Tuning a nanobody against a YozE SAM-like domain

The target is a YozE SAM-like domain-containing protein from Aerococcus christensenii, and the sequence used here may be just one domain of it. The binding site spans a helical stretch and two loops.

Target sequence: MVLRPFYQYVQKYRNPSAQHPTAVEELAELIYLDGDFPKSSTEFHQLSDYIELNSRYSHFVGTFDDVWKAYLNND

Starting nanobody: QVQLVESGGGLVQAGGSLRLSCAASGSTFNIAFMGWYRQAPGKQRELVAAIYRSGLIDYADSVKGRFTLSRDNAKNTVYLQMNSLKPEDTAVYYCNVLAGGDYWGQGTQVTVSS

The predicted pose of the binder on its target:
Amino acid sequence: MVLRPFYQYVQKYRNPSAQHPTAVEELAELIYLDGDFPKSSTEFHQLSDYIELNSRYSHFVGTFDDVWKAYLNND
Amino acid sequence: QVQLVESGGGLVQAGGSLRLSCAASGSTFNIAFMGWYRQAPGKQRELVAAIYRSGLIDYADSVKGRFTLSRDNAKNTVYLQMNSLKPEDTAVYYCNVLAGGDYWGQGTQVTVSS
């Protein structure tokens, strides 16, 4: 089975017009707009390292882990 | 498209203060992130302070308690109040805005003399 890239998967959580976005909605929009994000990756370690080493995402490490669990269950 | 206008940099003595501003205009109704990065010669660009759509504000540890970020939502403008400046704060400061795209200001030089 071929996994969609995580970048593509996470787009379903975007809500760019929300005035009070959830953490998942915020993370999805940050990823969408991040031109350096590894857009073809399906690899947890690559994406987890990217998230943990990028200051823009410092408040979203737990949120990323939760979305990753959803990705594994739904892709 | 989003246009960014930065102002407020300059030369200041150690212990002094500066206030940077970054005004975003154009397609700005979906701003996800507004923040300031800085880059000193020979160093990597680092996040200094940022405000997210939710209102969450983050600061680099090196500036906590000295720098204050604020936002005027009506003007889509962020301000960085920099107090108790140190020579180590010398850098080019760049405004970054995520709003349907990833936009960067031209940079403004901040120089702190001892």

Residues are numbered sequentially along each chain, not by an antibody scheme. The target's helix presents acidic Glu26 and Glu29 beside hydrophobic Leu30 and Leu33, while its loops contribute the stretches from Asn15 to Pro21 and from Ser55 to Phe60.

Each round makes mutations in the template, the best nanobody so far. All structures and binding effects here come from computation, not from experiment.

What happens with F33N and L56R? Predicted affinity falls. In the template, Phe33 rests against the target's Leu30 and Arg56, and the binder's Leu56 against the target's His59. The variant cannot be placed reliably, so its contacts are unknown, but making both hydrophobic side chains polar plausibly costs packing.

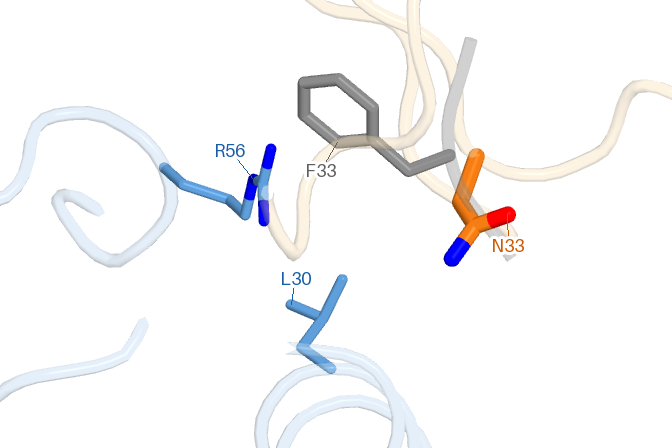
F33N is overlaid on the template's pose, with the old side chain gray, the new one orange and target Leu30 and Arg56 blue. In every panel, a dashed line is a polar contact in that particular model; the text goes by what most predictions agree on, which may be fewer bonds.

How do F33E, R53F and N96D fare together? The modelled interaction gets weaker. The template's Arg53 hydrogen-bonds to the target backbone at Asn15 and Pro16, which a phenylalanine side chain cannot do. The new acids might seem suited to the target's Arg56, a partner of the binder's Phe33 and Asn96, yet no dependable complex emerges.

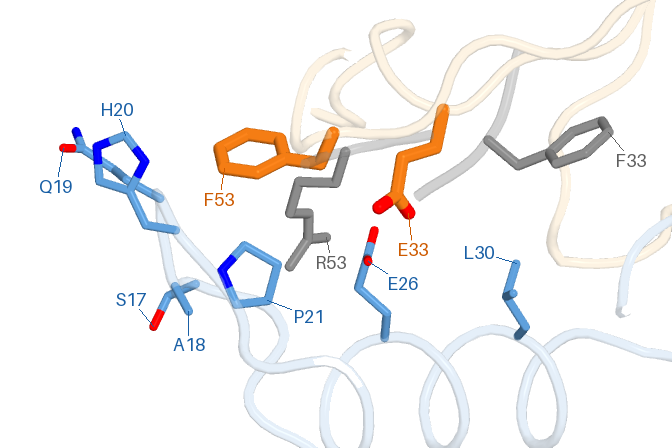
R53F and F33E are overlaid on the template's pose near target Ser17, Pro21, Glu26 and Leu30.

What about F33M with S54R? This pair lowers predicted affinity and leaves the binding geometry uncertain. The binder's Ser54 hydrogen-bonds to the target's Glu26 through both backbone and side chain. Arginine offers a complementary charge but may be too long for that spot, and methionine may be a poor substitute for a flat ring.

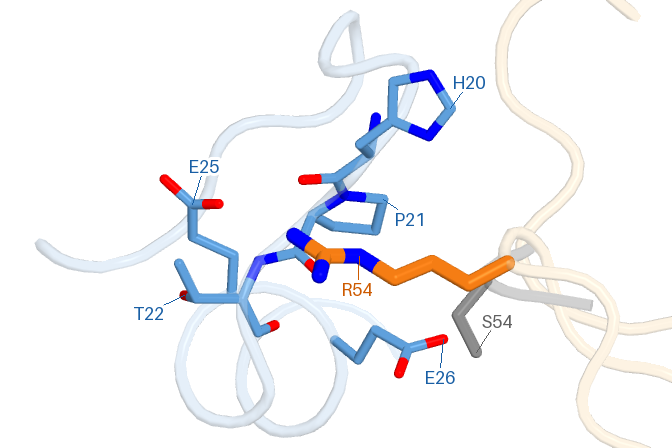
S54R is set on the template's pose beside target Pro21, Glu25 and Glu26.

And if S54R comes with N30L and G101I? Predicted affinity drops again, with no trustworthy structure. The template's Asn30 lies against the target's Pro16, and the binder's Gly101 only grazes the target's Leu33. Losing serine's hydrogen bond is a suspect shared with the previous round, though neither round isolates it.

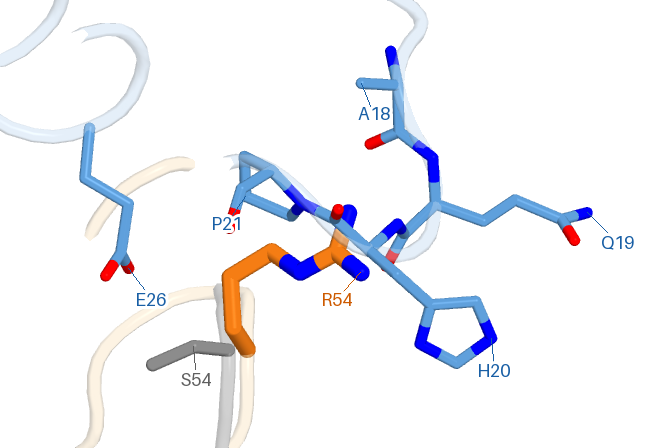
S54R appears on the template's pose with target Ala18 through Pro21 and Glu26.

What do Y52E and L98K do? They weaken the modelled interaction. The binder's Tyr52 contacts the target's Leu30 and Phe60 and hydrogen-bonds to its Arg56 backbone, while the binder's Leu98 meets target Leu33 and Arg56. The new contacts are unresolved, but charges probably suit these largely hydrophobic surroundings poorly.

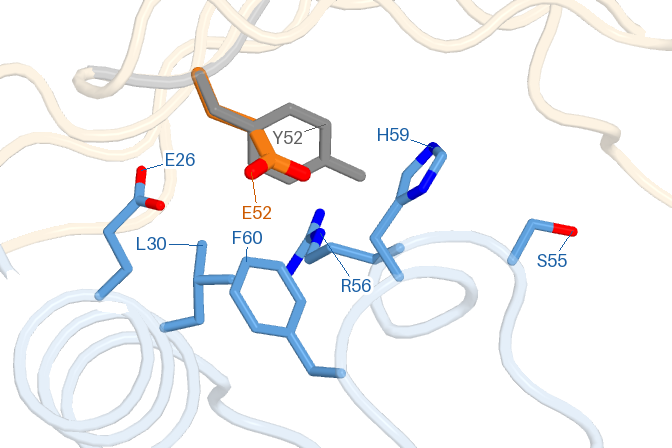
Y52E is superimposed on the template's pose among target Leu30, Arg56, His59 and Phe60.

How does F33Q pair with L98Y? Predicted affinity goes down, and the model settles on no clear arrangement. Both original side chains lean on the target's Arg56, each beside a target leucine. Glutamine is more polar than phenylalanine and tyrosine bulkier than leucine, so either could disturb that fit.

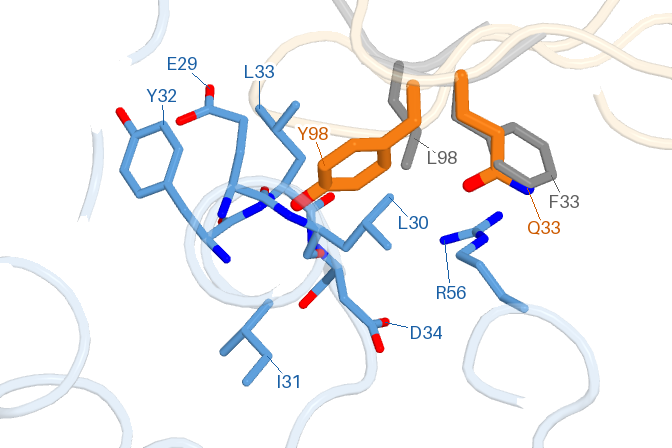
L98Y and F33Q are overlaid on the template's pose near target Leu30, Leu33 and Arg56.

What comes of L56I and A99M? Predicted affinity rises, and both mutations enter the template. Ile56 keeps leucine's contact with the target's His59, and the binder's Met99, like alanine before it, only brushes target Leu33. Elsewhere, the binder's Asn30 gains a hydrogen bond to the backbone of target Pro16, and binder Tyr52 reaches target His59, although binder Phe33 loses contact with target Leu30. The benefit may come from neighbors settling differently, and cannot be assigned to either mutation.

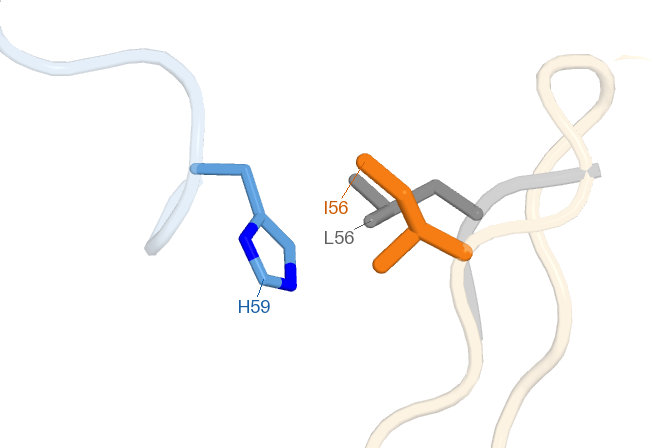
L56I is shown beside target His59.

What is the effect of F29S with G100R? The modelled interaction weakens. The template's Phe29 has no consistent partner, and its Gly100 hardly reaches the target's Leu33. With no reliable placement for the variant, the contacts do not explain this result.

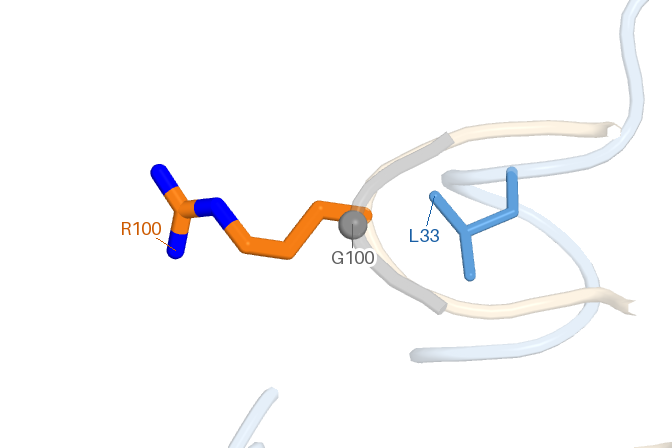
G100R is placed on the template's pose next to target Leu33.

Where do F33T and I56V lead? Predicted affinity falls sharply. In this template Phe33 lies against the target's Arg56, and the binder's Ile56 against target His59. Both replacements are smaller and may leave gaps, though no firm structure is available to confirm that.

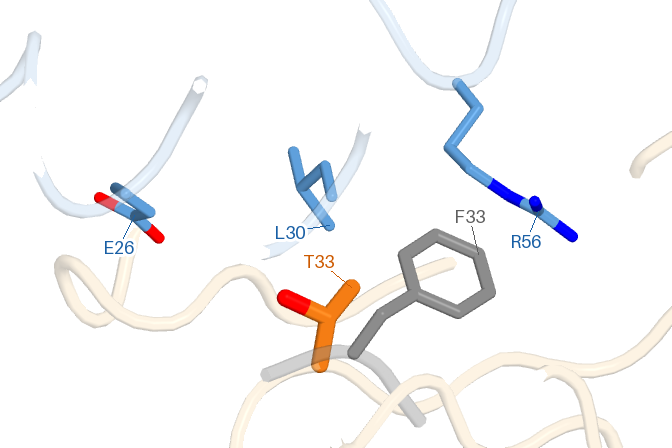
F33T is overlaid on the template's pose with target Glu26, Leu30 and Arg56.

How about F33Y, L98V and D102T? The modelled interaction gets much weaker, and its geometry is uncertain. Tyrosine adds a hydroxyl to the ring beside the target's Arg56, and valine shortens the side chain reaching the target's Leu33. The binder's Asp102 made only glancing contact, but replacing it removes a charge. Any of these could contribute.

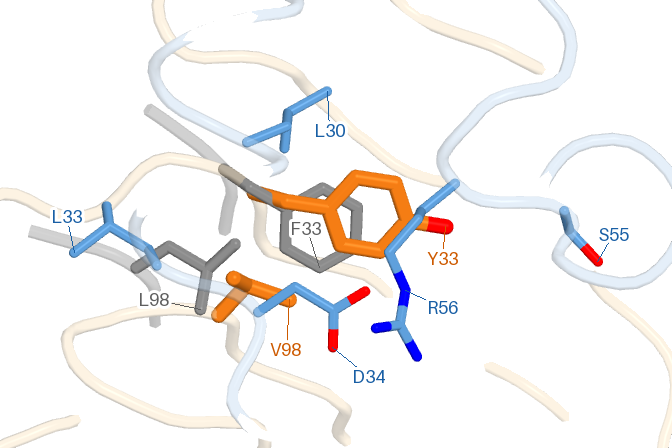
L98V and F33Y are shown with target Leu30, Leu33 and Arg56.

What if F33Y comes with N30V and R53A? Predicted affinity declines, with no convincing model of the complex. The template's Asn30 and Arg53 both hydrogen-bond to the target backbone at Pro16, and the arginine also bonds to target Ala18. Valine and alanine side chains cannot do this, so the hold on that loop probably loosens.

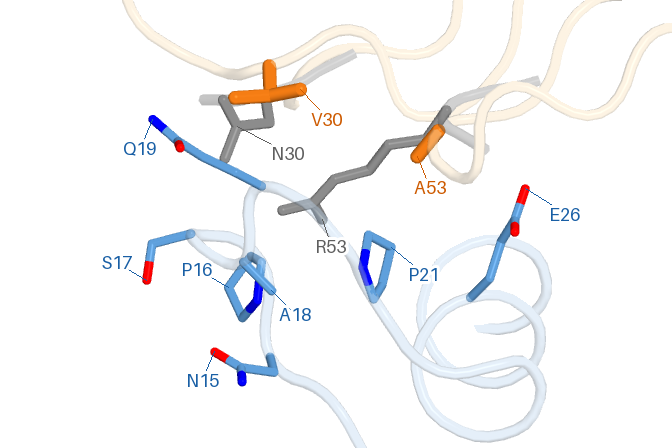
R53A and N30V are shown near target Asn15, Pro16, Ala18 and Pro21.

What follows from A32D, D58G and D102E? Predicted affinity takes a large fall, and the variant's position is unresolved. The binder's Ala32 sits near the target's Glu29, Leu30 and Leu33, where aspartate would likely meet both a like charge and an oily surface. Glycine also removes the binder's Asp58 side chain, which hydrogen-bonds to target Ser58 and His59, while D102E lengthens a peripheral acid.

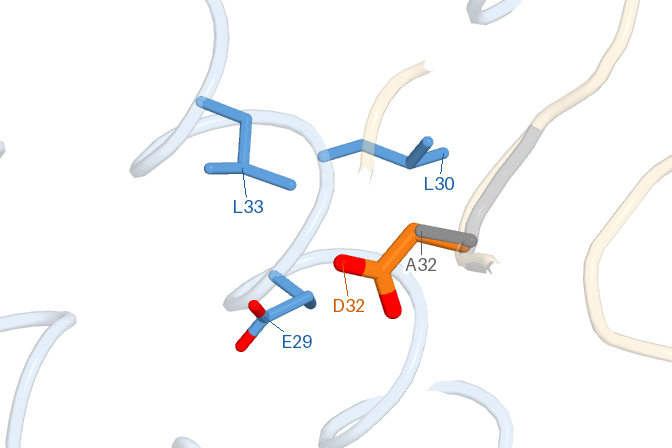
A32D is set on the template's pose facing target Glu29, Leu30 and Leu33.

And D58G alongside A32P and S54P? The modelled interaction gets stronger, and all three mutations are carried forward. The binder's Pro32 now rests on target Glu29, and binder Pro54 trades a backbone hydrogen bond for packing against target Pro21 and Glu26. The binder's Arg53 gains a salt bridge to that glutamate, while its Gly58 scarcely meets target His59. The aspartate's hydrogen bonds are dispensable here, which casts more suspicion on A32D in the previous round.

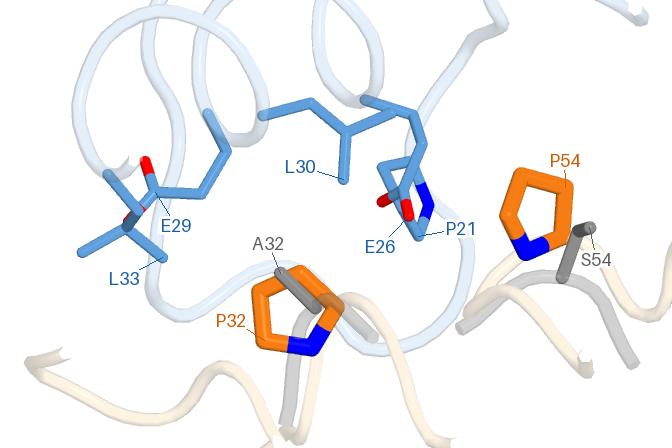
A32P and S54P are shown with target Pro21, Glu26, Glu29 and Leu33.

What do P54S and G58I bring? Predicted affinity rises steeply, making this the new template. The restored Ser54 hydrogen-bonds to the target's Glu26 through backbone and side chain, using donors that proline lacks. The binder's Phe33 regains target Leu30, and binder Arg53 gives up its salt bridge but settles against target Pro16. The new Ile58 only skims the target's Ser55, Ser58 and His59, so any contribution from it may be indirect.

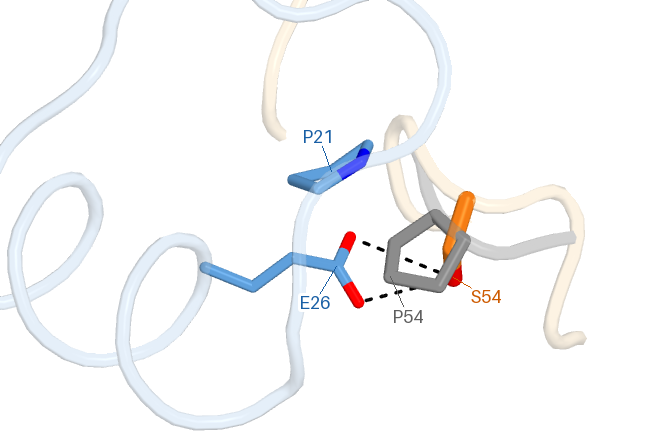
P54S is shown beside target Pro21 and Glu26.

How does the template respond to N30D, F33L and L98F? Its modelled interaction weakens greatly, leaving no clear binding arrangement. The binder's Phe33 and Leu98 both contact target Leu30 and Arg56, and swapping them preserves hydrophobicity, so shape may matter. Aspartate also lacks the amide with which the binder's Asn30 can donate hydrogen bonds to the target backbone at Pro16 and Ser17.

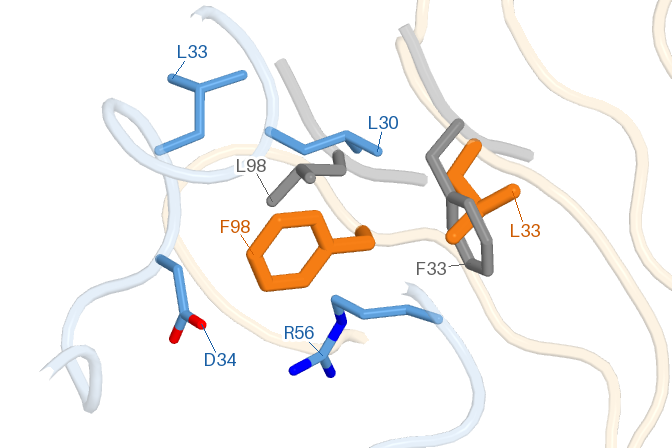
L98F and F33L are shown among target Leu30, Leu33, Asp34 and Arg56.

What happens with T28V and F29S? Predicted affinity stays about level, and the template is kept. Neither threonine nor valine at binder position 28 holds a lasting contact. Serine gives up the contact between the binder's Phe29 and target Ser17, and binder Asn30 loses its bond to target Pro16, so these interactions appear to matter little here.

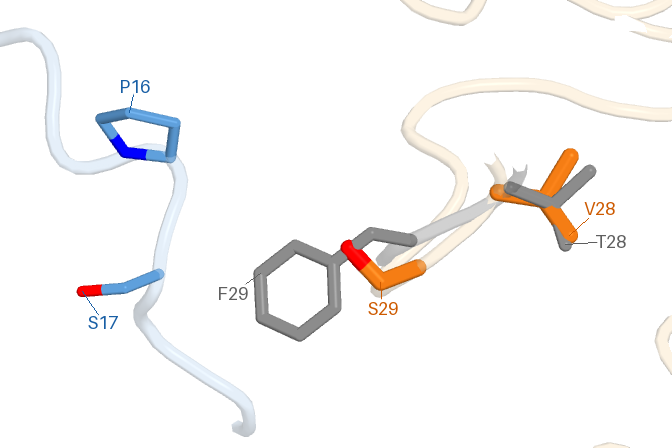
F29S and T28V are shown near target Pro16 and Ser17.

What about I56L with L98M? Predicted affinity drops a long way. The binder's Leu56 still meets target His59, and binder Met98 keeps leucine's partners while adding target Asp34. However, the binder's Arg53 loses its packing against target Pro16 and its backbone hydrogen bond to target Glu26. Conservative swaps may shift the fit elsewhere, even when the local contacts look intact.

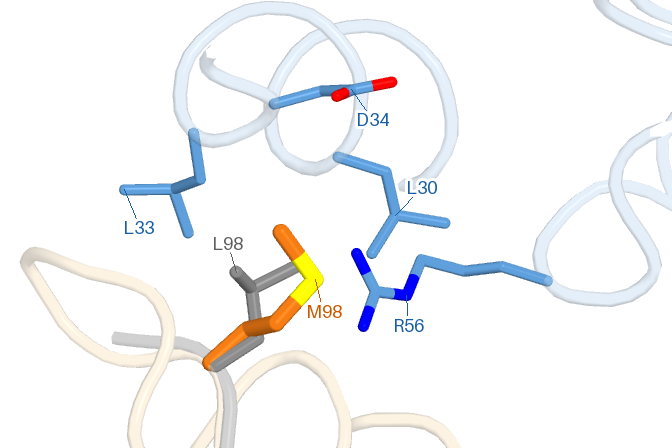
L98M is shown with target Leu30, Leu33, Asp34 and Arg56.

What comes of Y52G and M99K? Predicted affinity falls steeply, and the variant cannot be positioned with confidence. The binder's Tyr52 nestles against target Leu30, His59 and Phe60 and hydrogen-bonds to the backbone of target Arg56. Glycine has no side chain to do any of this. That seems the likelier cause, since the binder's Met99 only grazes target Leu33, though lysine's charge may contribute.

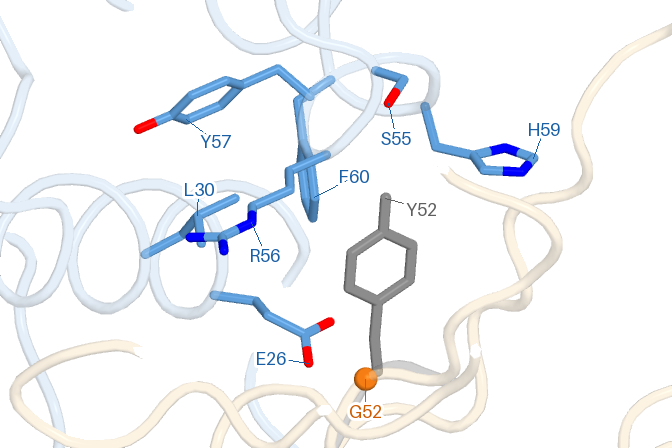
Y52G is shown among target Leu30, Arg56, His59 and Phe60.

How do F29S and I58D fare? The modelled interaction becomes far weaker. The binder's Asp58 recovers its hydrogen bonds to target Ser58 and His59, but binder Phe33 loses target Leu30, and binder Arg53 loses its backbone bond to target Glu26. Because F29S was tolerated alongside T28V, I58D is the likelier cause. Perhaps those hydrogen bonds do not repay the cost of stripping water from a charged group.

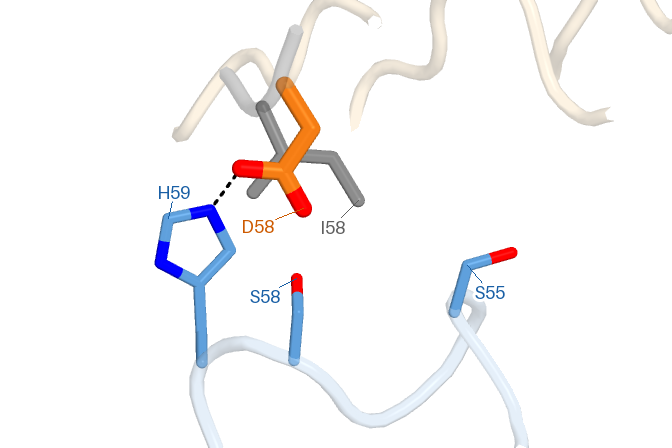
I58D is shown beside target Ser55, Ser58 and His59.

The best design overall is the template produced by P54S and G58I, which differs from the start by A32P, L56I, D58I and A99M. Its predicted affinity is far higher than the starting nanobody's, and its interface is modelled with moderate confidence.

Final nanobody: QVQLVESGGGLVQAGGSLRLSCAASGSTFNIPFMGWYRQAPGKQRELVAAIYRSGIIIYADSVKGRFTLSRDNAKNTVYLQMNSLKPEDTAVYYCNVLMGGDYWGQGTQVTVSS

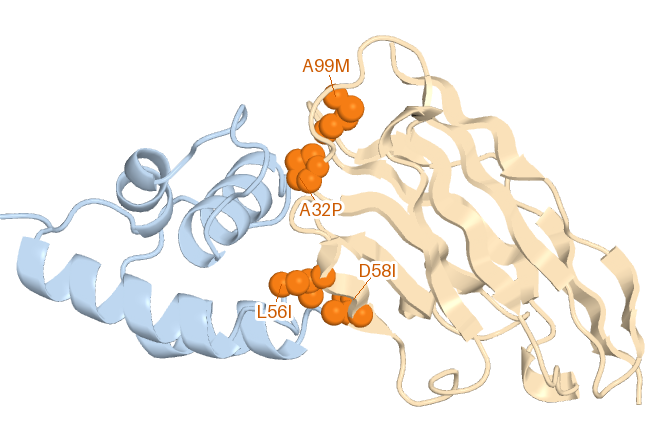
The whole final complex is shown with the target pale blue, the binder pale orange and the side chains that differ from the start as orange spheres.

What does this target want from a binder? The predictions favor a hydrophobic center of Phe33, Tyr52 and Leu98 on the binder, fitted around the target's Leu30, Leu33, Arg56 and Phe60. Beside it they favor hydrogen-bond donors, with binder Asn30 and Arg53 holding the backbone around target Pro16, and binder Ser54 meeting target Glu26. In the final model, the binder's Asn96 and Asp102 also give target Arg56 a hydrogen bond and a salt bridge. At the edges, the preferred binder has proline at 32 against the helix, isoleucine at 56 against target His59, and an uncharged residue such as isoleucine at 58.

The predictions weigh against aspartate at binder positions 32 and 58, arginine at 54, and giving up the ring at 52 or the arginine at 53. Every variant that replaces the binder's Phe33 or Leu98 loses predicted affinity, even with a similar side chain. Because the mutations always come in groups, these preferences are inferences, but they point toward preserving the shape of that center and varying the residues around it.